The target was a bacterial DUF4258 domain-containing protein.

Target sequence: MKAPKLGRQELLNRVSLALTTGEYRILPHARQRCSERDVSLPDIEVVLEQGHHVPRRDRYDERLFNWSYCFEGQSVDGMPLRVIVAFEGWMLVVTVVRLGGGLEG

Starting nanobody (VHH), numbered sequentially along the chain: QVQLQESGGGSVQAGGSLKLSCAASGRTSSLFSMGWFRQAPGQDREFVATILRNGNANYADSVKGRFTISRDNAKNTGYLQMNSLKPEDTAVYYCAARLLGSALTGPEGLYWGQGTQVTVSS

Co-folded model of the target and the binder:
Amino acid sequence: MKAPKLGRQELLNRVSLALTTGEYRILPHARQRCSERDVSLPDIEVVLEQGHHVPRRDRYDERLFNWSYCFEGQSVDGMPLRVIVAFEGWMLVVTVVRLGGGLEG
Amino acid sequence: QVQLQESGGGSVQAGGSLKLSCAASGRTSSLFSMGWFRQAPGQDREFVATILRNGNANYADSVKGRFTISRDNAKNTGYLQMNSLKPEDTAVYYCAARLLGSALTGPEGLYWGQGTQVTVSS
Repeated sequence: MKAPKLGRQELLNRVSLALTTGEYRILPHARQRCSERDVSLPDIEVVLEQGHHVPRRDRYDERLFNWSYCFEGQSVDGMPLRVIVAFEGWMLVVTVVRLGGGLEG
Repeated sequence: QVQLQESGGGSVQAGGSLKLSCAASGRTSSLFSMGWFRQAPGQDREFVATILRNGNANYADSVKGRFTISRDNAKNTGYLQMNSLKPEDTAVYYCAARLLGSALTGPEGLYWGQGTQVTVSS
């Protein structure tokens, strides 16, 4: 039976709580993407604190057996980012995407 | 390095109110979350309330509706207004804070004040 999707308010509360207590982890794939894109932990934290939920990009992940949730916003220095999170007790940062690709353009 | 200085603890009758303050000093430019925990004798330290820079607050169920956390970002100071106090609220209350970018998990990633006693008598 699939895990239920979190409602918007519960999602926002869980993200906020994880940010305050530090009960989150950056998964290996996301850590690799951060290294490749010069994204730091504060950048992720700021996007999750100050960005916005993008519900149309939420997906049930068959490998996680749970929903992932999409947040978008700007990094500390204004770089547009997408941060994908899921929950397994703690909040998991599943992947990070640098939007726009601007430095090459 | 962040240092936390608590004030406002004391004794009060049941039904009364107290307001706790926590002033942060040191390298406060990275100050991210502030919060309060408490510990009664013979019990584990218990989450009470936390607040992020944008004002988003979370509360333990046992204090919802009675306690209000707030912060003044310009003064790097957090507050806990405690109303309708009950004897079971008696505990040492600890201010806690988290900085941006701390990778340490849970309570071990927090900076702590020394604690202030709150005693609620019936």

All structures, and all gains and losses in binding, were computed rather than measured.

Round 1 introduced Asn58→Asp/Thr105→Val into the nanobody. Asn58 in CDR2 had hydrogen-bonded to target Ser16, and Thr105 in CDR3 had rested against target Trp90. Benchmarked against the starting design, the variant ranked far lower for predicted binding. It could not be placed reliably on the target, leaving the cause unclear, and the starting design remained the current lead.

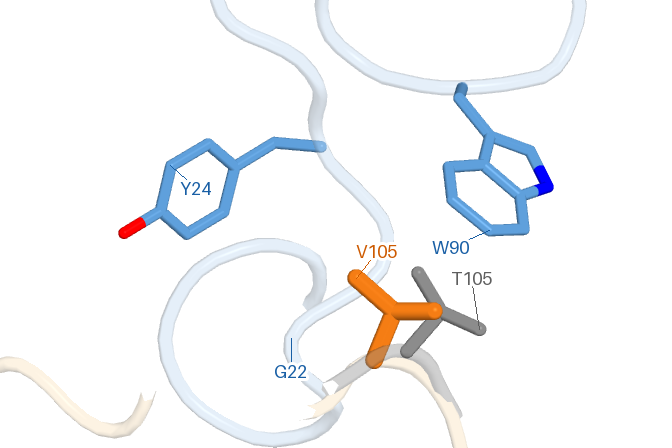
Thr105→Val, with the old side chain in gray, the new one in orange, and target Gly22, Tyr24 and Trp90 in blue. Throughout, dashed lines are the polar contacts of just the one model drawn; the discussion ignores those that don't recur across predictions.

Round 2 tried Phe32→Tyr/Gly106→Leu. Phe32 in CDR1 had packed against target Leu19, Glu45 and Glu49, while Gly106 in CDR3 had grazed target Thr21, Gly22 and Glu23. As a result of the substitutions, much of the predicted affinity was lost. No dependable pose emerged, and added bulk at either site may have crowded the interface.

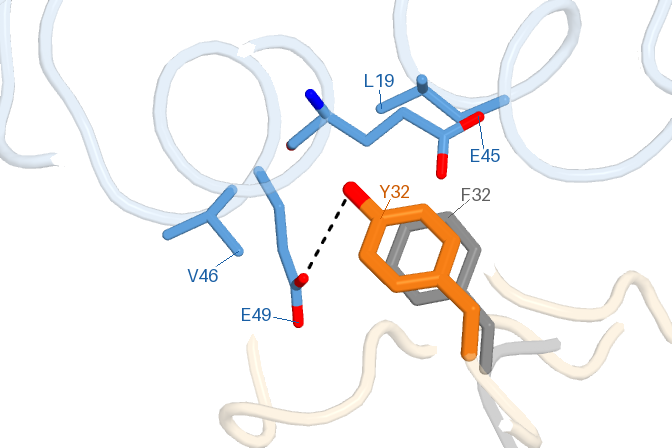
Phe32→Tyr beside target Leu19, Glu45, Val46 and Glu49.

Round 3 made Arg53→Gln/Leu104→Val. Arg53 in CDR2 had held target Glu49 through a salt bridge, packing and a backbone hydrogen bond; Leu104 in CDR3 had no steady partner. Once both were introduced, the modelled interaction weakened. Gln53 still hydrogen-bonded to Glu49, and Val104 stayed unengaged. A neutral amide was probably a poor substitute for the charge pair.

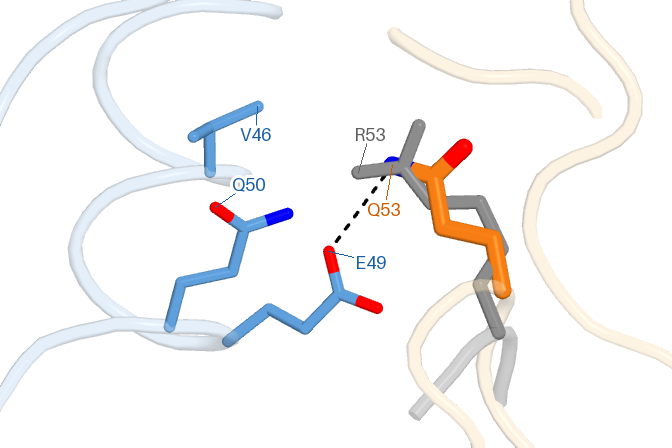
Arg53→Gln beside target Val46, Glu49 and Gln50.

Round 4 placed Leu100→His/Thr105→Trp in CDR3, where the old side chains had touched target Glu45 and Trp90, respectively. The prediction classed this mutant as strongly affinity-reducing. Its placement was uncertain, though a large indole replacing threonine may have been hard to accommodate.

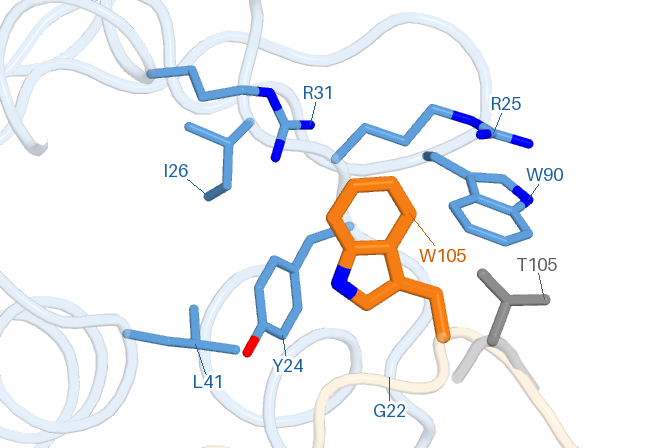
Thr105→Trp among target residues including Tyr24, Leu41 and Trp90.

Round 5 tested Phe32→His/Thr50→Tyr. Phe32 had lain against target Leu19, Glu45 and Glu49, and Thr50 in CDR2 against target Thr20. Next to the current lead, the variant was predicted to bind far worse. It had no convincing pose; a more polar ring at 32 or a much larger residue at 50 could have spoiled the fit.

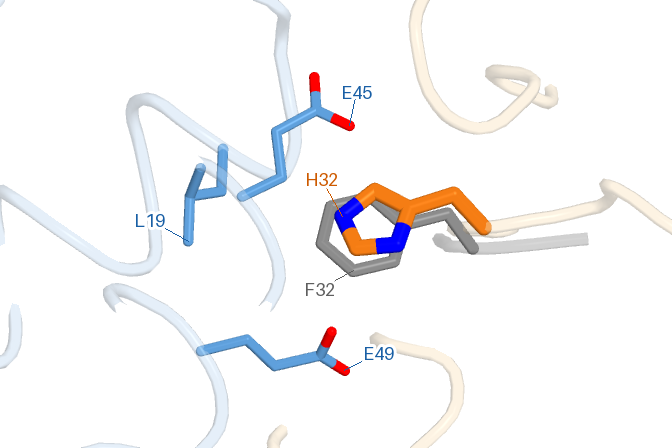
Phe32→His beside target Leu19, Glu45 and Glu49.

Round 6 combined Thr50→Asp/Asn56→Ser/Leu100→Ile. Thr50 had contacted target Thr20, Asn56 in CDR2 had brushed target Ser16, and Leu100 had leaned on target Glu45. Benchmarked against the current lead, the variant ranked far lower in computed binding. No reliable complex resulted. Burying a carboxylate beside Thr20 was one possible cost.

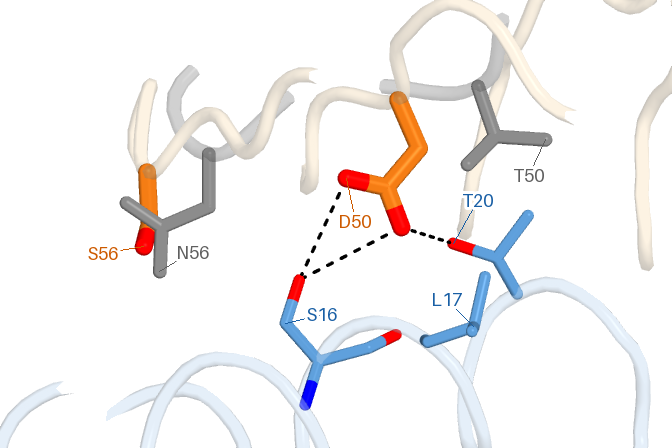
Thr50→Asp/Asn56→Ser beside target Ser16, Leu17 and Thr20.

Round 7 introduced Phe32→Leu/Leu52→Tyr/Ala103→Arg. Phe32 and the CDR2 residue Leu52 had shared target Leu19 and Glu49, with Leu52 also reaching target Ser16 and Thr20. Ala103 in CDR3 had made no lasting contact. These substitutions cost a large part of the predicted affinity. The pose was unresolved, perhaps because two neighbouring hydrophobic contacts were reshaped at once.

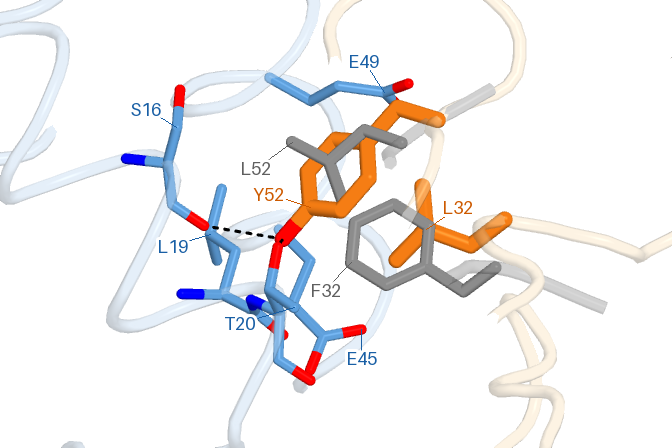
Phe32→Leu/Leu52→Tyr beside target Ser16, Leu19, Thr20, Glu45 and Glu49.

Round 8 made Asn54→Ser/Asn56→Tyr/Leu110→Met. Asn54 in CDR2 had hydrogen-bonded to the backbone of target Glu49, while Asn56 and the CDR3 residue Leu110 had only skimmed target Ser16 and Thr20, respectively. Once these were introduced, the modelled interaction strengthened, and the variant became the current lead.

Tyr56 hydrogen-bonded to target Gln9 and Asn13 and lay against Leu12 and Ser16 of the same helix. Ser54 touched target Glu49 and bonded to it through its own backbone, and Met110 packed against target Thr20 and Thr21. Binder Arg98 also gained contacts with those threonines. Turning glancing contacts into fuller ones probably helped, although no substitution was tested alone.

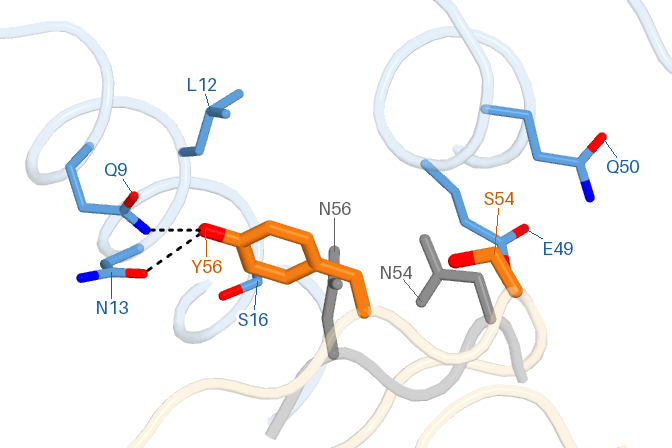
Asn54→Ser/Asn56→Tyr with target Gln9, Leu12, Asn13, Ser16, Glu49 and Gln50.

Round 9 tried Tyr56→Phe/Gly106→Lys. Tyr56 had bonded to target Gln9 and Asn13, and in this lead Gly106 had formed a backbone-to-backbone hydrogen bond with target Gly22. The mutant was computed to be strongly affinity-reducing. Phe56 kept the ring packing but, lacking the hydroxyl, lost both hydrogen bonds, and Lys106 had no stable contact. Either loss could have explained the drop.

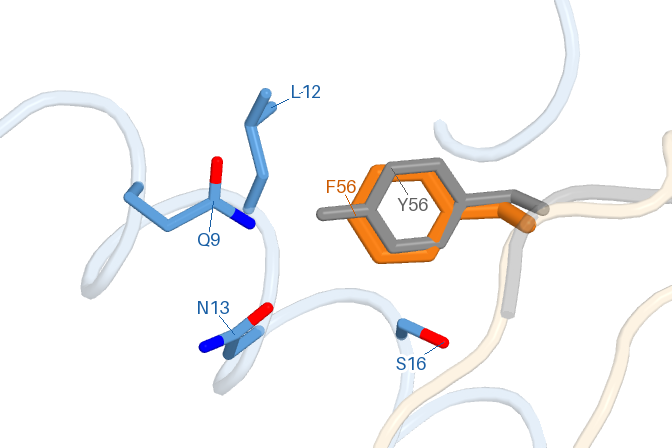
Tyr56→Phe beside target Gln9, Leu12, Asn13 and Ser16.

Round 10 tested Leu52→Asn/Arg53→His. Leu52 had covered target Ser16, Leu19 and Glu49, and Arg53 had paired with that glutamate. Next to the current lead, the variant was expected to bind much worse. No trustworthy pose was found, plausibly because hydrophobic packing and a positive charge were given up together.

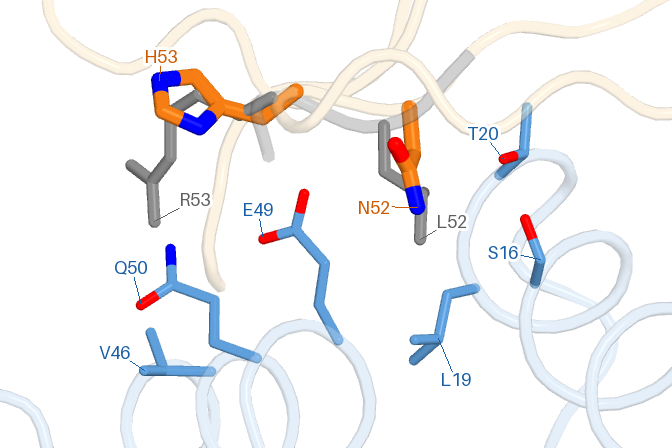
Leu52→Asn/Arg53→His with target residues including Ser16, Leu19 and Glu49.

Round 11 combined Ser33→Arg/Leu52→Asp/Ser54→Asp. Ser33 in CDR1 had hydrogen-bonded to target Thr20, Leu52 had touched target Ser16, Leu19 and Glu49, and Ser54 had also met Glu49. Against the current lead, the variant ranked far lower for predicted binding. Its docking was uncertain. The carboxylates may have repelled Glu49, and arginine may have been too large for position 33.

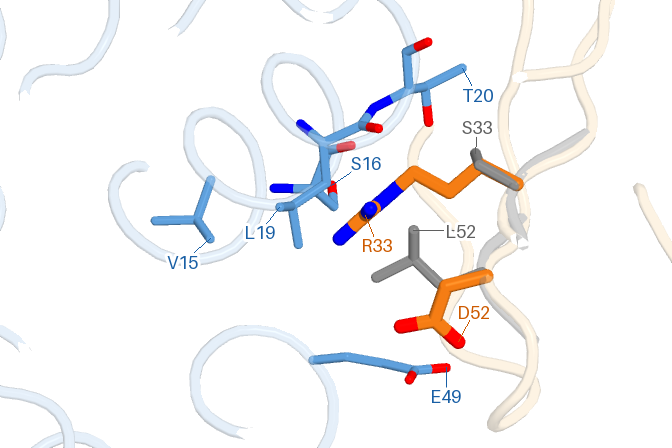
Ser33→Arg/Leu52→Asp laid onto the earlier design's pose, with target Val15, Ser16, Leu19, Thr20 and Glu49.

Round 12 made Leu52→Pro/Leu100→Phe. Leu52 had sat on the patch around target Leu19, and Leu100 in this lead on target Pro42, Glu45 and Val46. As a result of the pair, predicted affinity fell sharply. No clear binding mode remained; proline could have distorted CDR2, or phenylalanine could have overfilled its site.

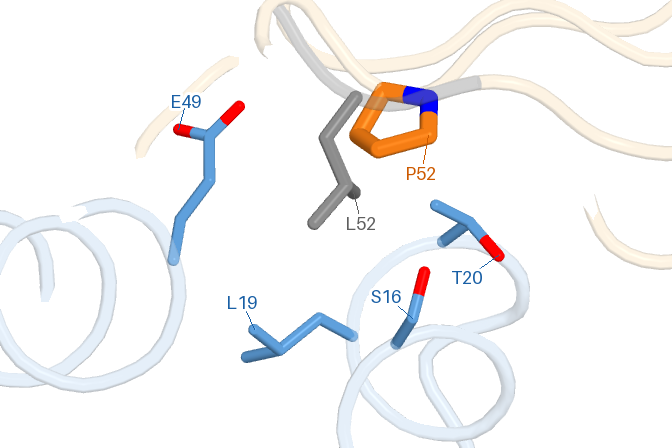
Leu52→Pro beside target Ser16, Leu19, Thr20 and Glu49.

Round 13 introduced Ser33→Gly/Glu108→Arg. Ser33 had packed against and bonded to target Thr20, whereas Glu108 in CDR3 had no regular partner. With both in place, the modelled interaction strengthened, and this became the current lead.

Gly33 hardly reached Thr20 and Arg108 made no steady contact, so their own contacts did not explain the gain. Elsewhere, binder Arg98 formed a salt bridge with target Glu45 and shifted its hydrogen bond from the backbone of target Thr21 to that of Leu19, while binder Leu52 met Thr20. Glycine may have let its neighbours settle, or the charge reversal may have suited this acidic site.

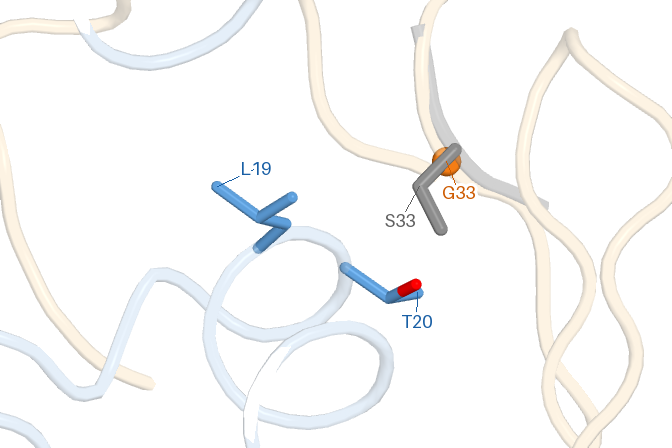
Ser33→Gly beside target Leu19 and Thr20.

Round 14 tried Ser54→Ala/Arg98→Lys. Ser54 had contacted target Glu49. Arg98 in CDR3 had linked target Glu45 and the Leu19 backbone while lying along target Thr20, Thr21 and Gly22. The prediction classed the mutant as affinity-reducing. Ala54 preserved serine's contacts, and Lys98 kept the salt bridge but lost Leu19 and Thr21. This suggested that arginine's broad guanidinium group supplied more than charge.

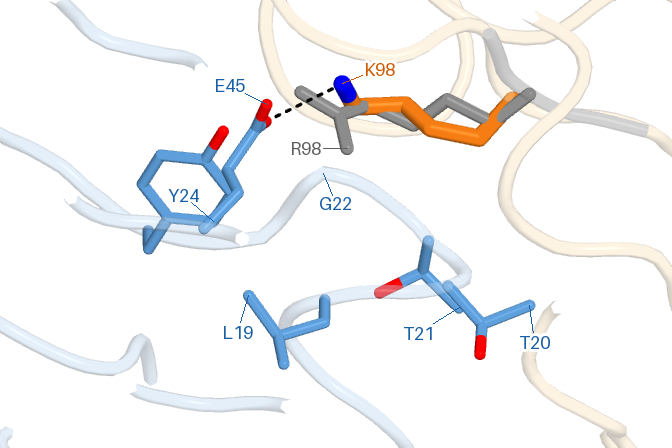
Arg98→Lys among target residues including Leu19, Thr20, Thr21 and Glu45.

Round 15 tested Arg53→Trp/Thr105→Leu. Arg53 had formed a salt bridge with target Glu49, and Thr105 had touched target Trp90. Next to the current lead, the variant bound far worse in the prediction. Trp53 only grazed Glu49 and Leu105 had no steady contact. New packing between binder Ala103 and target Tyr24 apparently did not compensate.

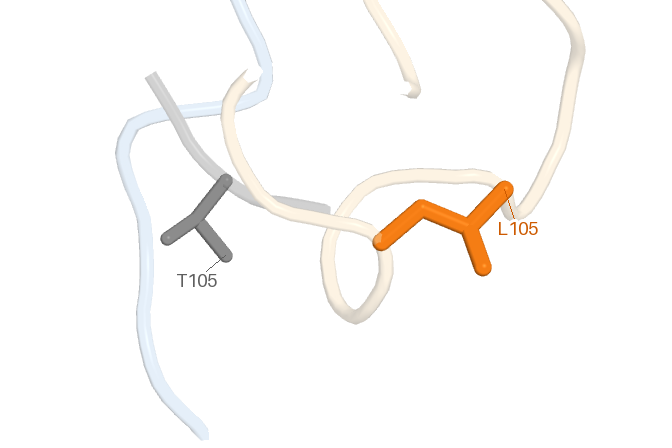
Thr105→Leu with the old binder laid onto the new pose and no target residue near enough to draw.

Round 16 made Arg53→Lys/Ser54→Tyr, replacing two residues that had both engaged target Glu49. Benchmarked against the current lead, the variant ranked far lower for computed binding. Tyr54 retained the backbone bond and extended its packing to target Gln50, but Lys53 scarcely reached Glu49. Lysine's shorter reach, or displacement by the tyrosine, may have broken the salt bridge.

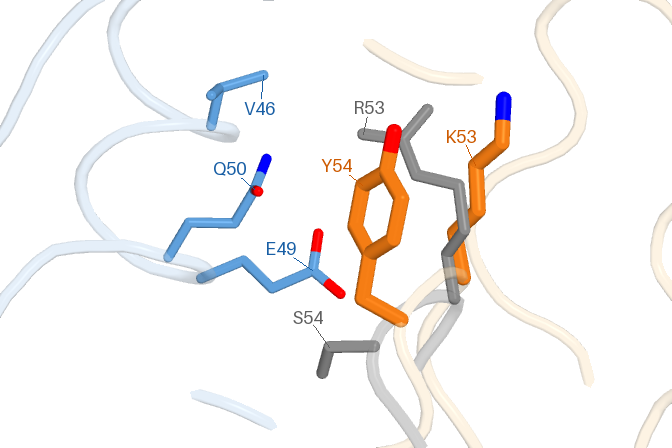
Arg53→Lys/Ser54→Tyr beside target Val46, Glu49 and Gln50.

Round 17 combined Gly33→Ser/Arg53→Ser/Met110→Leu. Gly33 had skimmed target Thr20, Arg53 had paired with target Glu49, and Met110 had rested on target Thr21. As a result of the changes, much predicted affinity was lost. Ser33 regained contact with Thr20, but Ser53 offered Glu49 only hydrogen bonds, and Leu110 made little contact. The missing salt bridge probably contributed, though two earlier substitutions were also undone.

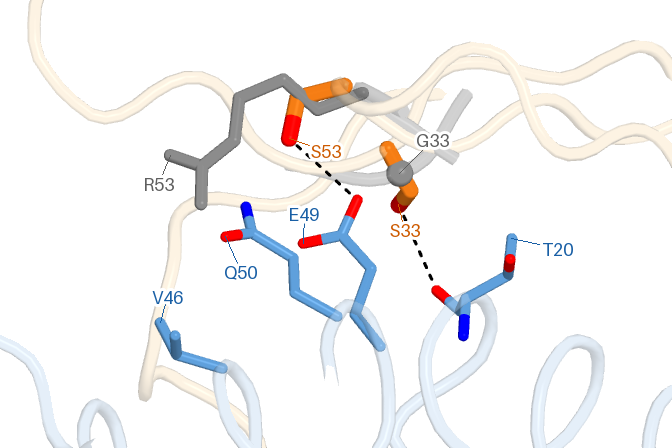
Gly33→Ser/Arg53→Ser with target Thr20, Val46, Glu49 and Gln50.

Round 18 placed Leu104→Ile/Pro107→Arg in CDR3. Leu104 had lacked a steady partner, and Pro107 had brushed target Thr21 and Glu23. Once these were introduced, the modelled interaction strengthened, and the variant became the current lead. Ile104 packed against target Tyr24. Arg107 lay against Thr21 and Glu23, making a backbone-to-backbone hydrogen bond with the first and a salt bridge with the second. These additions probably outweighed binder Leu52's lost contact with target Thr20.

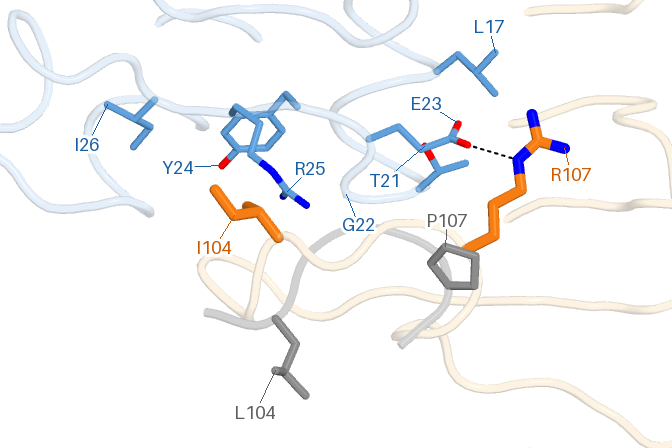
Leu104→Ile/Pro107→Arg among target residues including Thr21, Glu23 and Tyr24.

The best design overall carried Ser33→Gly/Asn54→Ser/Asn56→Tyr/Leu104→Ile/Pro107→Arg/Glu108→Arg/Leu110→Met. It was predicted to bind far better than the start, with a confidently modelled interface.

Final sequence: QVQLQESGGGSVQAGGSLKLSCAASGRTSSLFGMGWFRQAPGQDREFVATILRSGYANYADSVKGRFTISRDNAKNTGYLQMNSLKPEDTAVYYCAARLLGSAITGRRGMYWGQGTQVTVSS

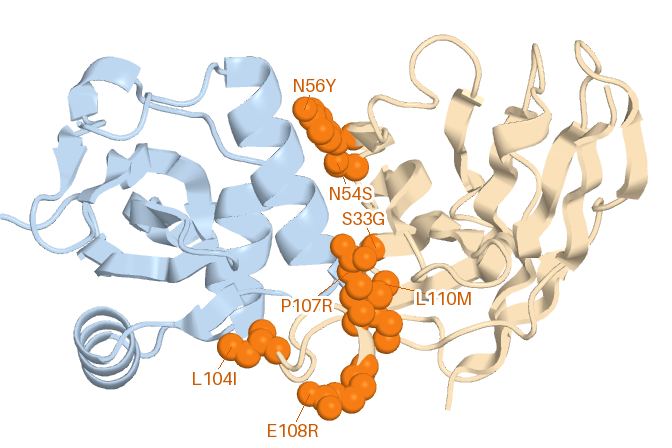
The final complex, with the target in pale blue, the binder in pale orange, and side chains that differ from the start as orange spheres.

The predictions favored a binder with hydrophobic Phe32 and Leu52 over target Leu19, and arginines at 53, 98 and 107 facing target Glu49, Glu45 and Glu23, respectively. They also favored tyrosine at 56, offering both a ring and a hydroxyl to the target helix, methionine at 110 against target Thr20 and Thr21, and isoleucine at 104 against target Tyr24. Small residues suited binder positions 33, 50, 54 and 106.

Because substitutions always came in groups, these preferences remained inferences. The changes the predictions disfavored were replacing binder Phe32, Leu52, Leu100 or Thr105, exchanging Arg53 or Arg98 even for lysine, removing the Tyr56 hydroxyl, enlarging Gly106, and adding aspartates to CDR2.